The target is the archaeal large ribosomal subunit protein eL31: MAEKEMIFNVPLRKAKMVPRTRRANYAIKLLRAYISRHMKVPIENVWIDNQVNEAIWKRGIQKPPSKITVKAIKFEEEDTVEVLMPE

The starting binder is a nanobody: DVQLVESGGGLVQPGGSLRLSCAASGFTSDNYIVSWFRQAPGKEREFIGAINLGGGQTYYAVSEKGRFTISRDNSKNTLYLQMNSLRPEDTAVYYCAAGPGGYSPRYPEYQGYWGQGTLVTVSS

Predicted complex (target, then binder):
Amino acid sequence: MAEKEMIFNVPLRKAKMVPRTRRANYAIKLLRAYISRHMKVPIENVWIDNQVNEAIWKRGIQKPPSKITVKAIKFEEEDTVEVLMPE
Amino acid sequence: DVQLVESGGGLVQPGGSLRLSCAASGFTSDNYIVSWFRQAPGKEREFIGAINLGGGQTYYAVSEKGRFTISRDNSKNTLYLQMNSLRPEDTAVYYCAAGPGGYSPRYPEYQGYWGQGTLVTVSS
Repeated sequence: MAEKEMIFNVPLRKAKMVPRTRRANYAIKLLRAYISRHMKVPIENVWIDNQVNEAIWKRGIQKPPSKITVKAIKFEEEDTVEVLMPE
Repeated sequence: DVQLVESGGGLVQPGGSLRLSCAASGFTSDNYIVSWFRQAPGKEREFIGAINLGGGQTYYAVSEKGRFTISRDNSKNTLYLQMNSLRPEDTAVYYCAAGPGGYSPRYPEYQGYWGQGTLVTVSS
């Protein structure tokens, strides 16, 4: 059972500040940092589910979305967060 | 057809190290997560950690953080569990398992494929 669950609308527009060949990877980095900060877990304890990754990469490496809506489930005893697509 | 075969189990002294392998084949996409579990006598299967095949991201149960490392050899579709500083309570059958993205990898019921398991015994 999840300990704490939240929905976030995460802005990713700053990925445009890096070269096009790095944008999707940078968007993942932005997402991870956002969740780490808001759920108060170490950044290395943020698990990004494959479906979230696919959503960011849907239009290729150069065109990540400007924002993404995700579900974050925090496991308090383990200080970890799983990031999934809502639903 | 996905197949998983563990190897590398055996008898090891407390404080020792052991590396388990999971030979994985038959994946048709990068949308799988491969996990390590263990089951000690009389207990339920316990999640150790996972790695996704698409990005190589690793995820560990907190209790095992720092002692166990999951890695893979992309060219051979082989995953490894490096176990250090082993204790008698680490004695268990170790399994690798594979399940789809979109579900938490920590739960056995979400795994679609299981290996046969490899026994690790930590005893003096």

The site centres on target W47, an aromatic side chain on a strand. Binder I33, N52, Q57, Y59 and P105 gather against it, while binder Y59 and S104 hydrogen-bond to target E82 and binder R106 forms salt bridges with target E78 and E82. Numbering is sequential along each chain, not an antibody scheme, and swaps are always in the binder. The structures and binding effects here are computed, so they are plausible estimates rather than measurements.

Is the D30N, Y32Q, S104N variant worth synthesizing for tighter binding? No, it is predicted to bind worse, and the starting design remains the current lead. In CDR1, D30 and Y32 only graze target N50, whereas S104 in CDR3 bonds to target E82. Disturbing that bond may be the cost, but the variant has no reliable pose to check.

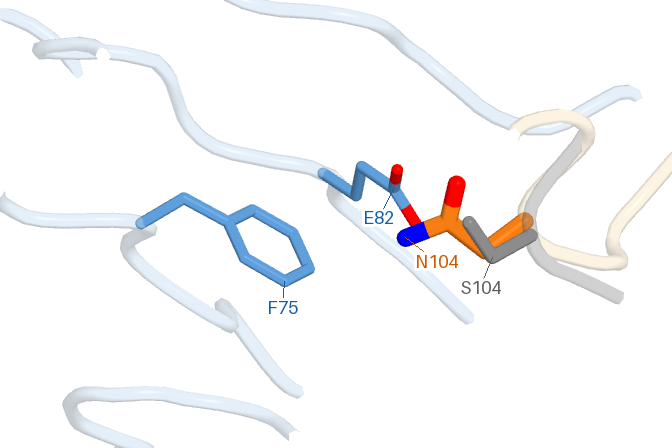
S104N is overlaid on the earlier pose, with the old side chain gray, the new one orange, and target F75 and E82 blue. Each close-up shows one of several predicted models, with close polar atoms joined by dashes; a bond that most other predictions lack is treated as absent in the text.

Could you tell me whether N52Q with Y107R improves affinity? Yes, predicted affinity improves, and this becomes the current lead. In CDR2, the longer Q52 still lies against target W47 and N50, but also reaches D49 and hydrogen-bonds to the target backbone at I48 and N50. Position 107 trades a faint touch on target F75 for a salt bridge with target E3. The backbones of binder V62 and G101 gain bonds to target E78 and Q51, respectively. Either swap could be responsible.

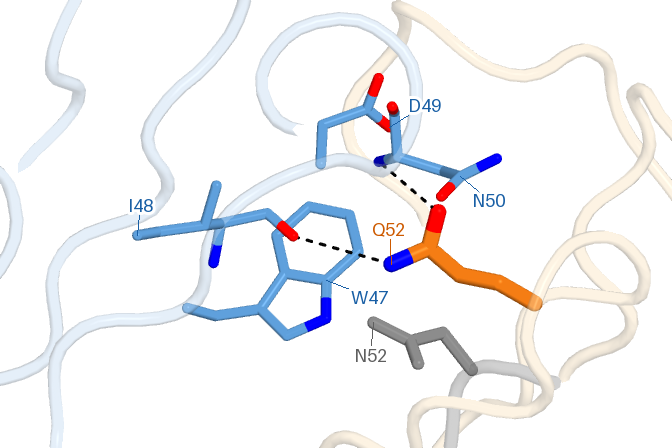
N52Q is shown with target W47, I48, D49 and N50.

Is the S104D, P105L, R107Q variant affinity-enhancing, affinity-reducing or neutral? Strongly affinity-reducing, by prediction. In the current lead, these three residues engage target E82, W47 and E3, respectively. No dependable pose emerges, but adding an acid and removing a positive charge plausibly suits this acidic surface poorly.

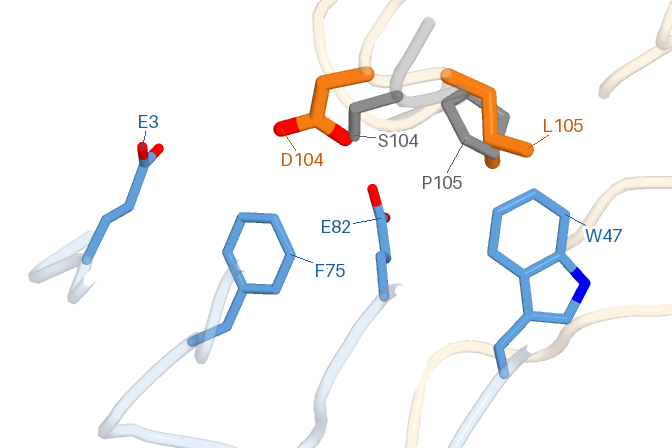
S104D and P105L are overlaid on the earlier pose, beside target E3, W47, F75 and E82.

Would you keep the Q57N variant or drop it? Keep it; modelled binding improves, making it the current lead. Both amides rest on target W47 and bond to the backbone of target I48. Nearby, binder Q52 exchanges its bond to target I48 for one to D49, and binder I33 eases off target W47. The shorter amide may let CDR2 settle more comfortably.

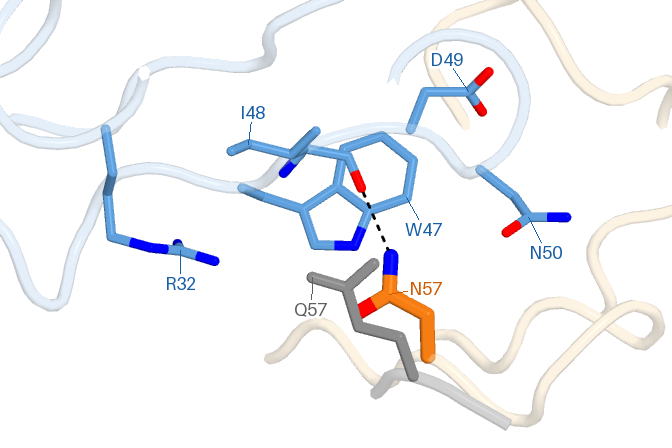
Q57N is shown with target R32, W47, I48, D49 and N50.

Which word fits binding after Q52N with Y103G: stronger or weaker? Weaker, by a large predicted margin. Q52 bonds to target D49 and the N50 backbone, while Y103 only brushes target E87. The variant cannot be placed with confidence; lost reach at 52 or a looser CDR3 could be the cause.

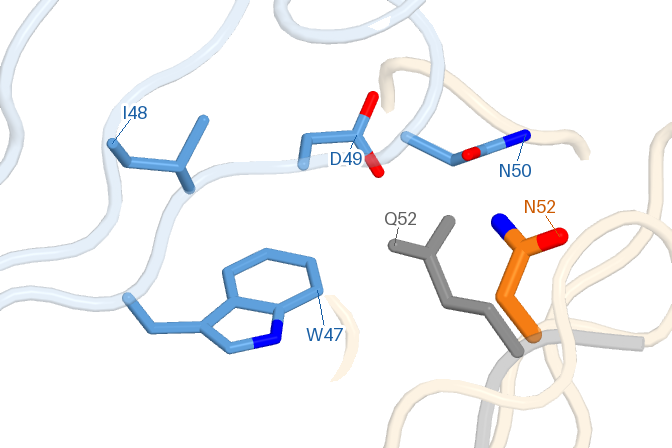
Q52N appears beside target W47, I48, D49 and N50.

If tighter binding is the goal, is N57S, G101S, P105V worth making? No, it is expected to bind worse. S57 hardly reaches target W47 and lacks the asparagine's bond to target I48. V105 gives up proline's packing on target W47 for a backbone bond to E82, and binder R106 loses its salt bridge there. S101 preserves the backbone bond to target Q51. Thinner packing around the tryptophan probably contributes.

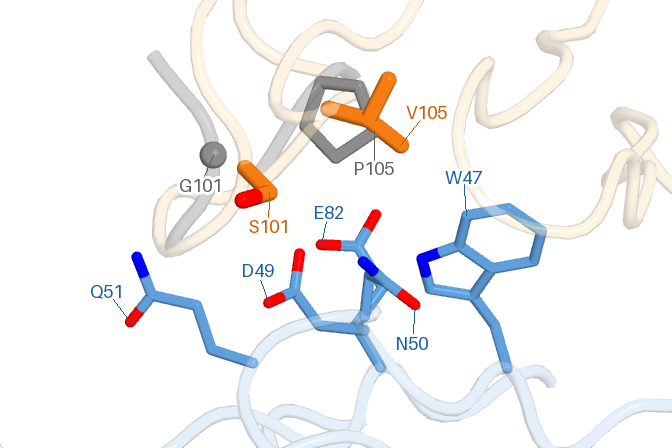
G101S and P105V are shown with target W47, D49, N50, Q51 and E82.

Does the G102A, Y103F, S104T variant improve affinity? No, computed affinity drops sharply. In the current lead, the G102 backbone bonds to target D49, S104 bonds to target E82, and Y103 skims target E87. Extra methyl groups at 102 and 104 might crowd the loop, though no trustworthy pose confirms this.

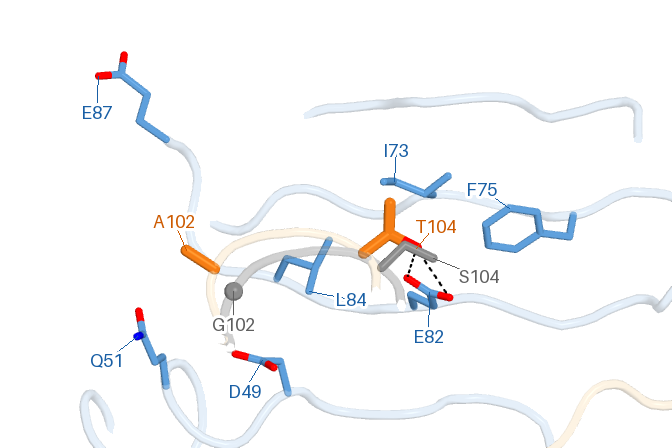
S104T and G102A appear among target residues including D49, Q51, F75 and E82.

How would you classify Q52N with P105A: enhancing, reducing or neutral? Reducing, with a large predicted loss of affinity. Q52 and P105 press on target W47 from different loops, and both swaps remove carbon atoms. That may loosen the packing, but the new contacts cannot be established.

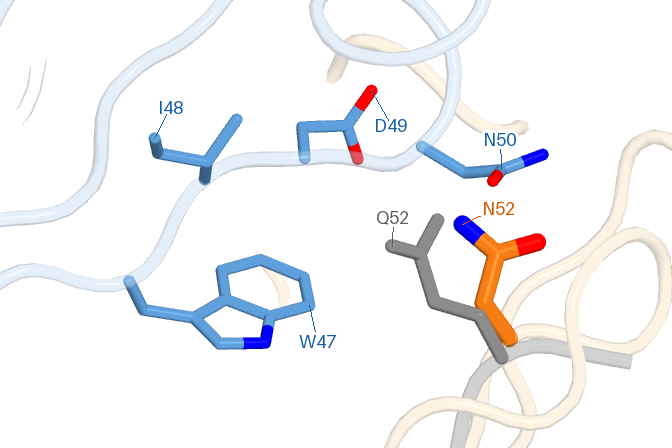
Q52N is drawn with target W47, I48, D49 and N50.

Should Y103F with S104G be kept or dropped? Drop it; predicted binding suffers badly. Glycine lacks the hydroxyl that S104 offers target E82, whereas Y103 has little contact to lose. The variant finds no convincing pose, so serine's loss is only the likelier explanation.

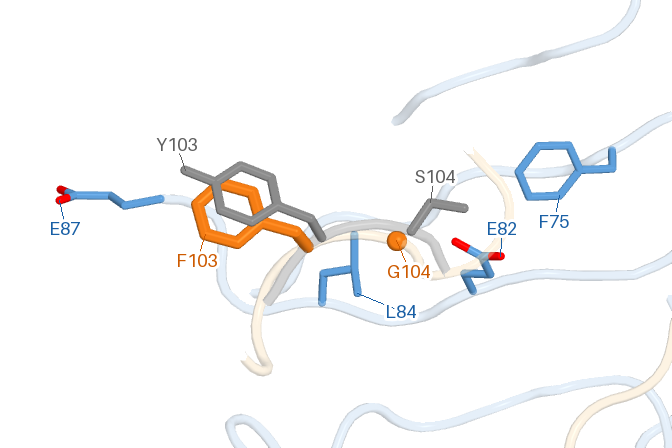
S104G and Y103F are shown with target F75, E82, L84 and E87.

Is binding stronger or weaker after Y59F with R107T? Much weaker, in the prediction. Y59 lies against target W47, T80 and E82 and hydrogen-bonds to the last, while R107 pairs with target E3. Phenylalanine lacks the hydroxyl and threonine the charge, so two links to target acids presumably go, although the pose is unresolved.

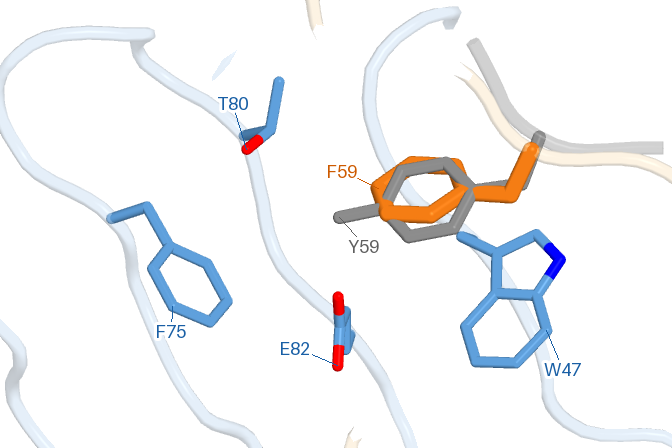
Y59F is shown with target W47, F75, T80 and E82.

Would Q52N, N57Q, G99S be worth synthesizing for a tighter grip? No, it is predicted to bind far worse. N52 bonds to target N50 but loses glutamine's packing and its bond to target D49. Q57 retains the contacts of N57, and position 99 has no stable contact either way. Binder N31 and G101 both release target Q51. Binder I33 returns to target W47, apparently without making up the difference.

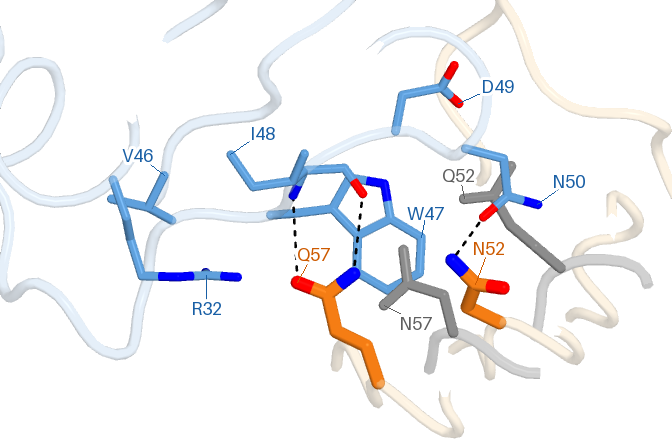
Q52N and N57Q appear with target R32 and V46 through N50.

Can you say whether I33T, L53R, G101D raises affinity? Yes, modelled affinity rises, and all three swaps enter the current lead. T33 loses isoleucine's marginal touch on target W47 and D49, and neither L53 nor R53 holds a contact. D101 keeps the backbone bond to target Q51 but sits near the like charge of target D49, so these contacts do not explain the gain. It may be indirect: binder N57 and the T58 backbone gain hydrogen bonds to target W47, although binder N31 loses its bond to target Q51.

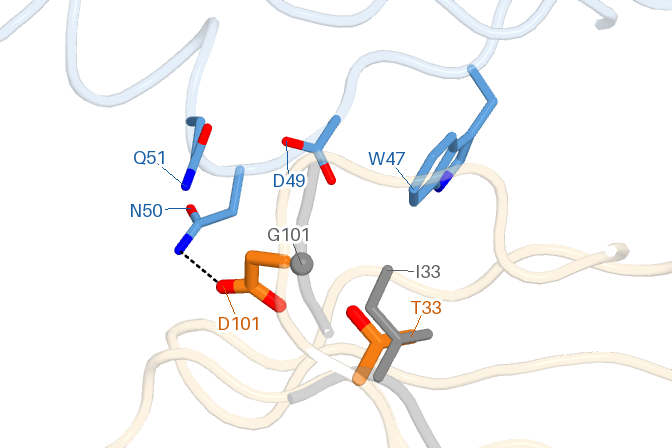
G101D and I33T are shown with target W47, D49, N50 and Q51.

Does N57S alone count as affinity-enhancing, affinity-reducing or neutral? Affinity-reducing, and the computed loss is large. N57 both packs against and bonds to target W47, and it bonds to the backbone of target I48. Serine barely meets the tryptophan, and binder T58 loses its bond there too. Serine seems too short to replace the amide.

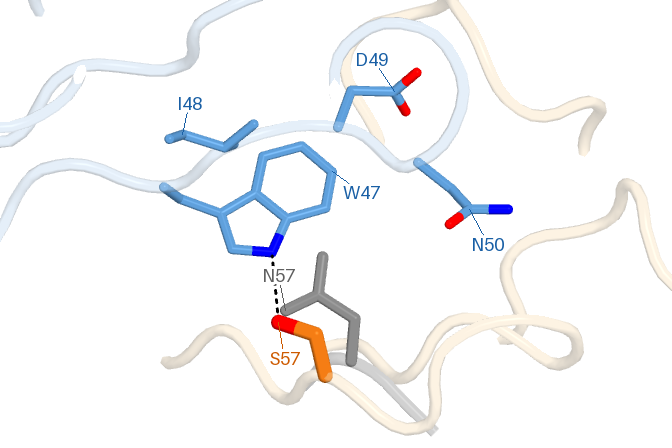
N57S is shown with target W47, I48, D49 and N50.

Would you retain or discard the G54L, Y59H, D101T variant? Discard it; expected binding suffers greatly. Position 54 still only grazes target N50, and H59 reproduces tyrosine's contacts with target W47 and E82. T101 keeps the bond to target Q51 and adds packing on N50. Little looks amiss locally, so the cost may lie elsewhere: binder N57 and T58 lose their bonds to target W47, and binder V62 its bond to target E78.

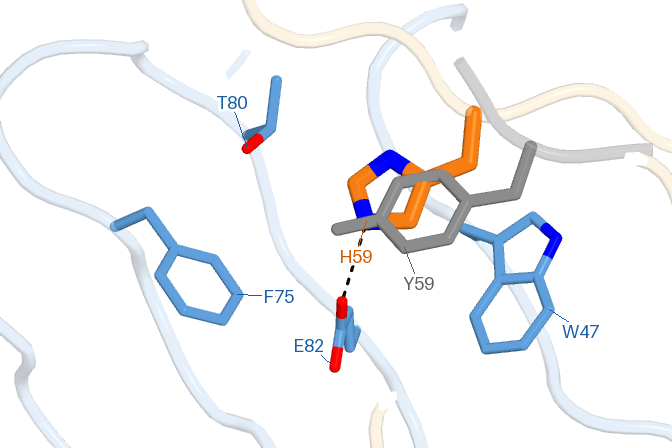
Y59H appears beside target W47, F75, T80 and E82.

Stronger or weaker: which describes binding with D101S? Far weaker, as modelled. Serine removes the like-charge pairing with target D49 and rests against target Q51, but the backbone bond to Q51 disappears, as do the bonds from binder N57 and T58 to target W47. Aspartate may support an arrangement worth more than its repulsion costs, though the contacts do not show how.

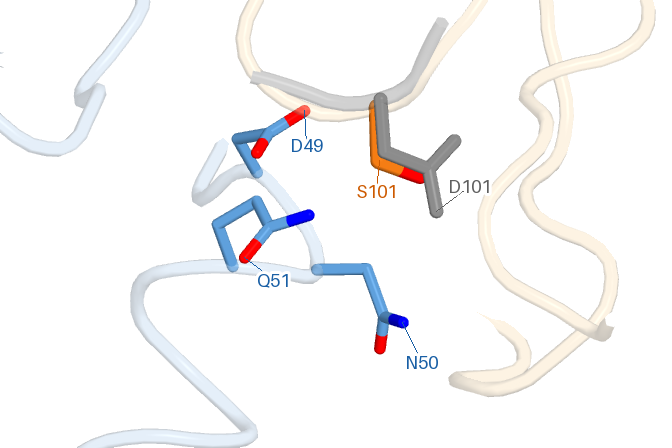
D101S is shown with target D49, N50 and Q51.

Is Q52N alone worth making for tighter binding? No, predicted binding is far worse. Q52 lies against target W47 and N50 and bonds to target D49 and the N50 backbone, whereas N52 only skims the first two. The pose shifts, and binder N57, T58 and V62 each lose a hydrogen bond. This isolated swap suggests that glutamine's extra methylene supplies essential reach.

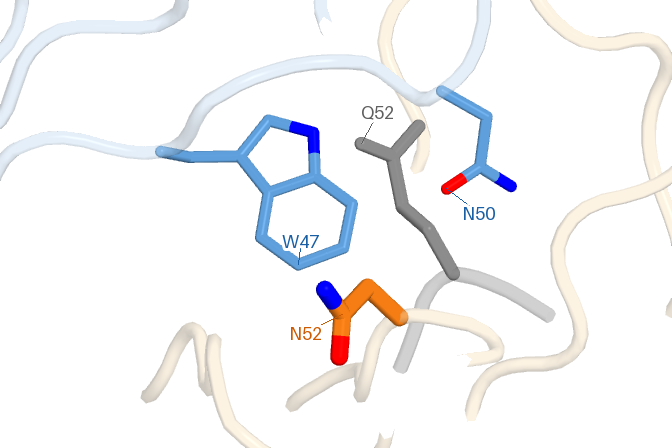
Q52N is shown beside target W47 and N50, with the old binder overlaid on the new pose.

The best design overall carries I33T, N52Q, L53R, Q57N, G101D and Y107R, and is predicted to bind far better than the start, with a confidently modelled interface: DVQLVESGGGLVQPGGSLRLSCAASGFTSDNYTVSWFRQAPGKEREFIGAIQRGGGNTYYAVSEKGRFTISRDNSKNTLYLQMNSLRPEDTAVYYCAAGPDGYSPRRPEYQGYWGQGTLVTVSS

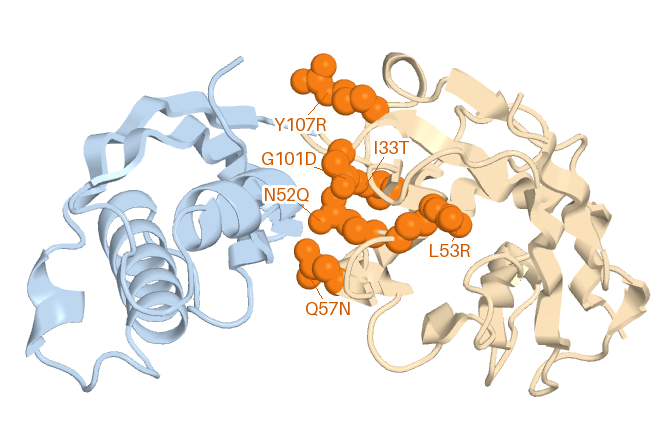
The whole final complex shows the target in pale blue, the binder in pale orange, and side chains that differ from the start as orange spheres.

The predictions favor a binder that surrounds target W47 and hydrogen-bonds along the stretch from there to Q51. In CDR2, that means amides of particular lengths, glutamine at 52 and asparagine at 57, each supported by single swaps. Binder Y59 and P105 complete the packing. At binder 101, aspartate is favored over serine despite the neighbouring target acid.

The target's glutamates appear to want hydrogen-bond donors and positive charge: binder Y59 and S104 for target E82, binder R106 for target E78 and E82, and binder R107 for target E3. That evidence is less direct, since R106 is never varied and the others change only in combination. The predictions argue against shortening 52, putting serine or glutamine at 57, and combinations that disturb the binder's 102–105 stretch or strip the groups facing those acids.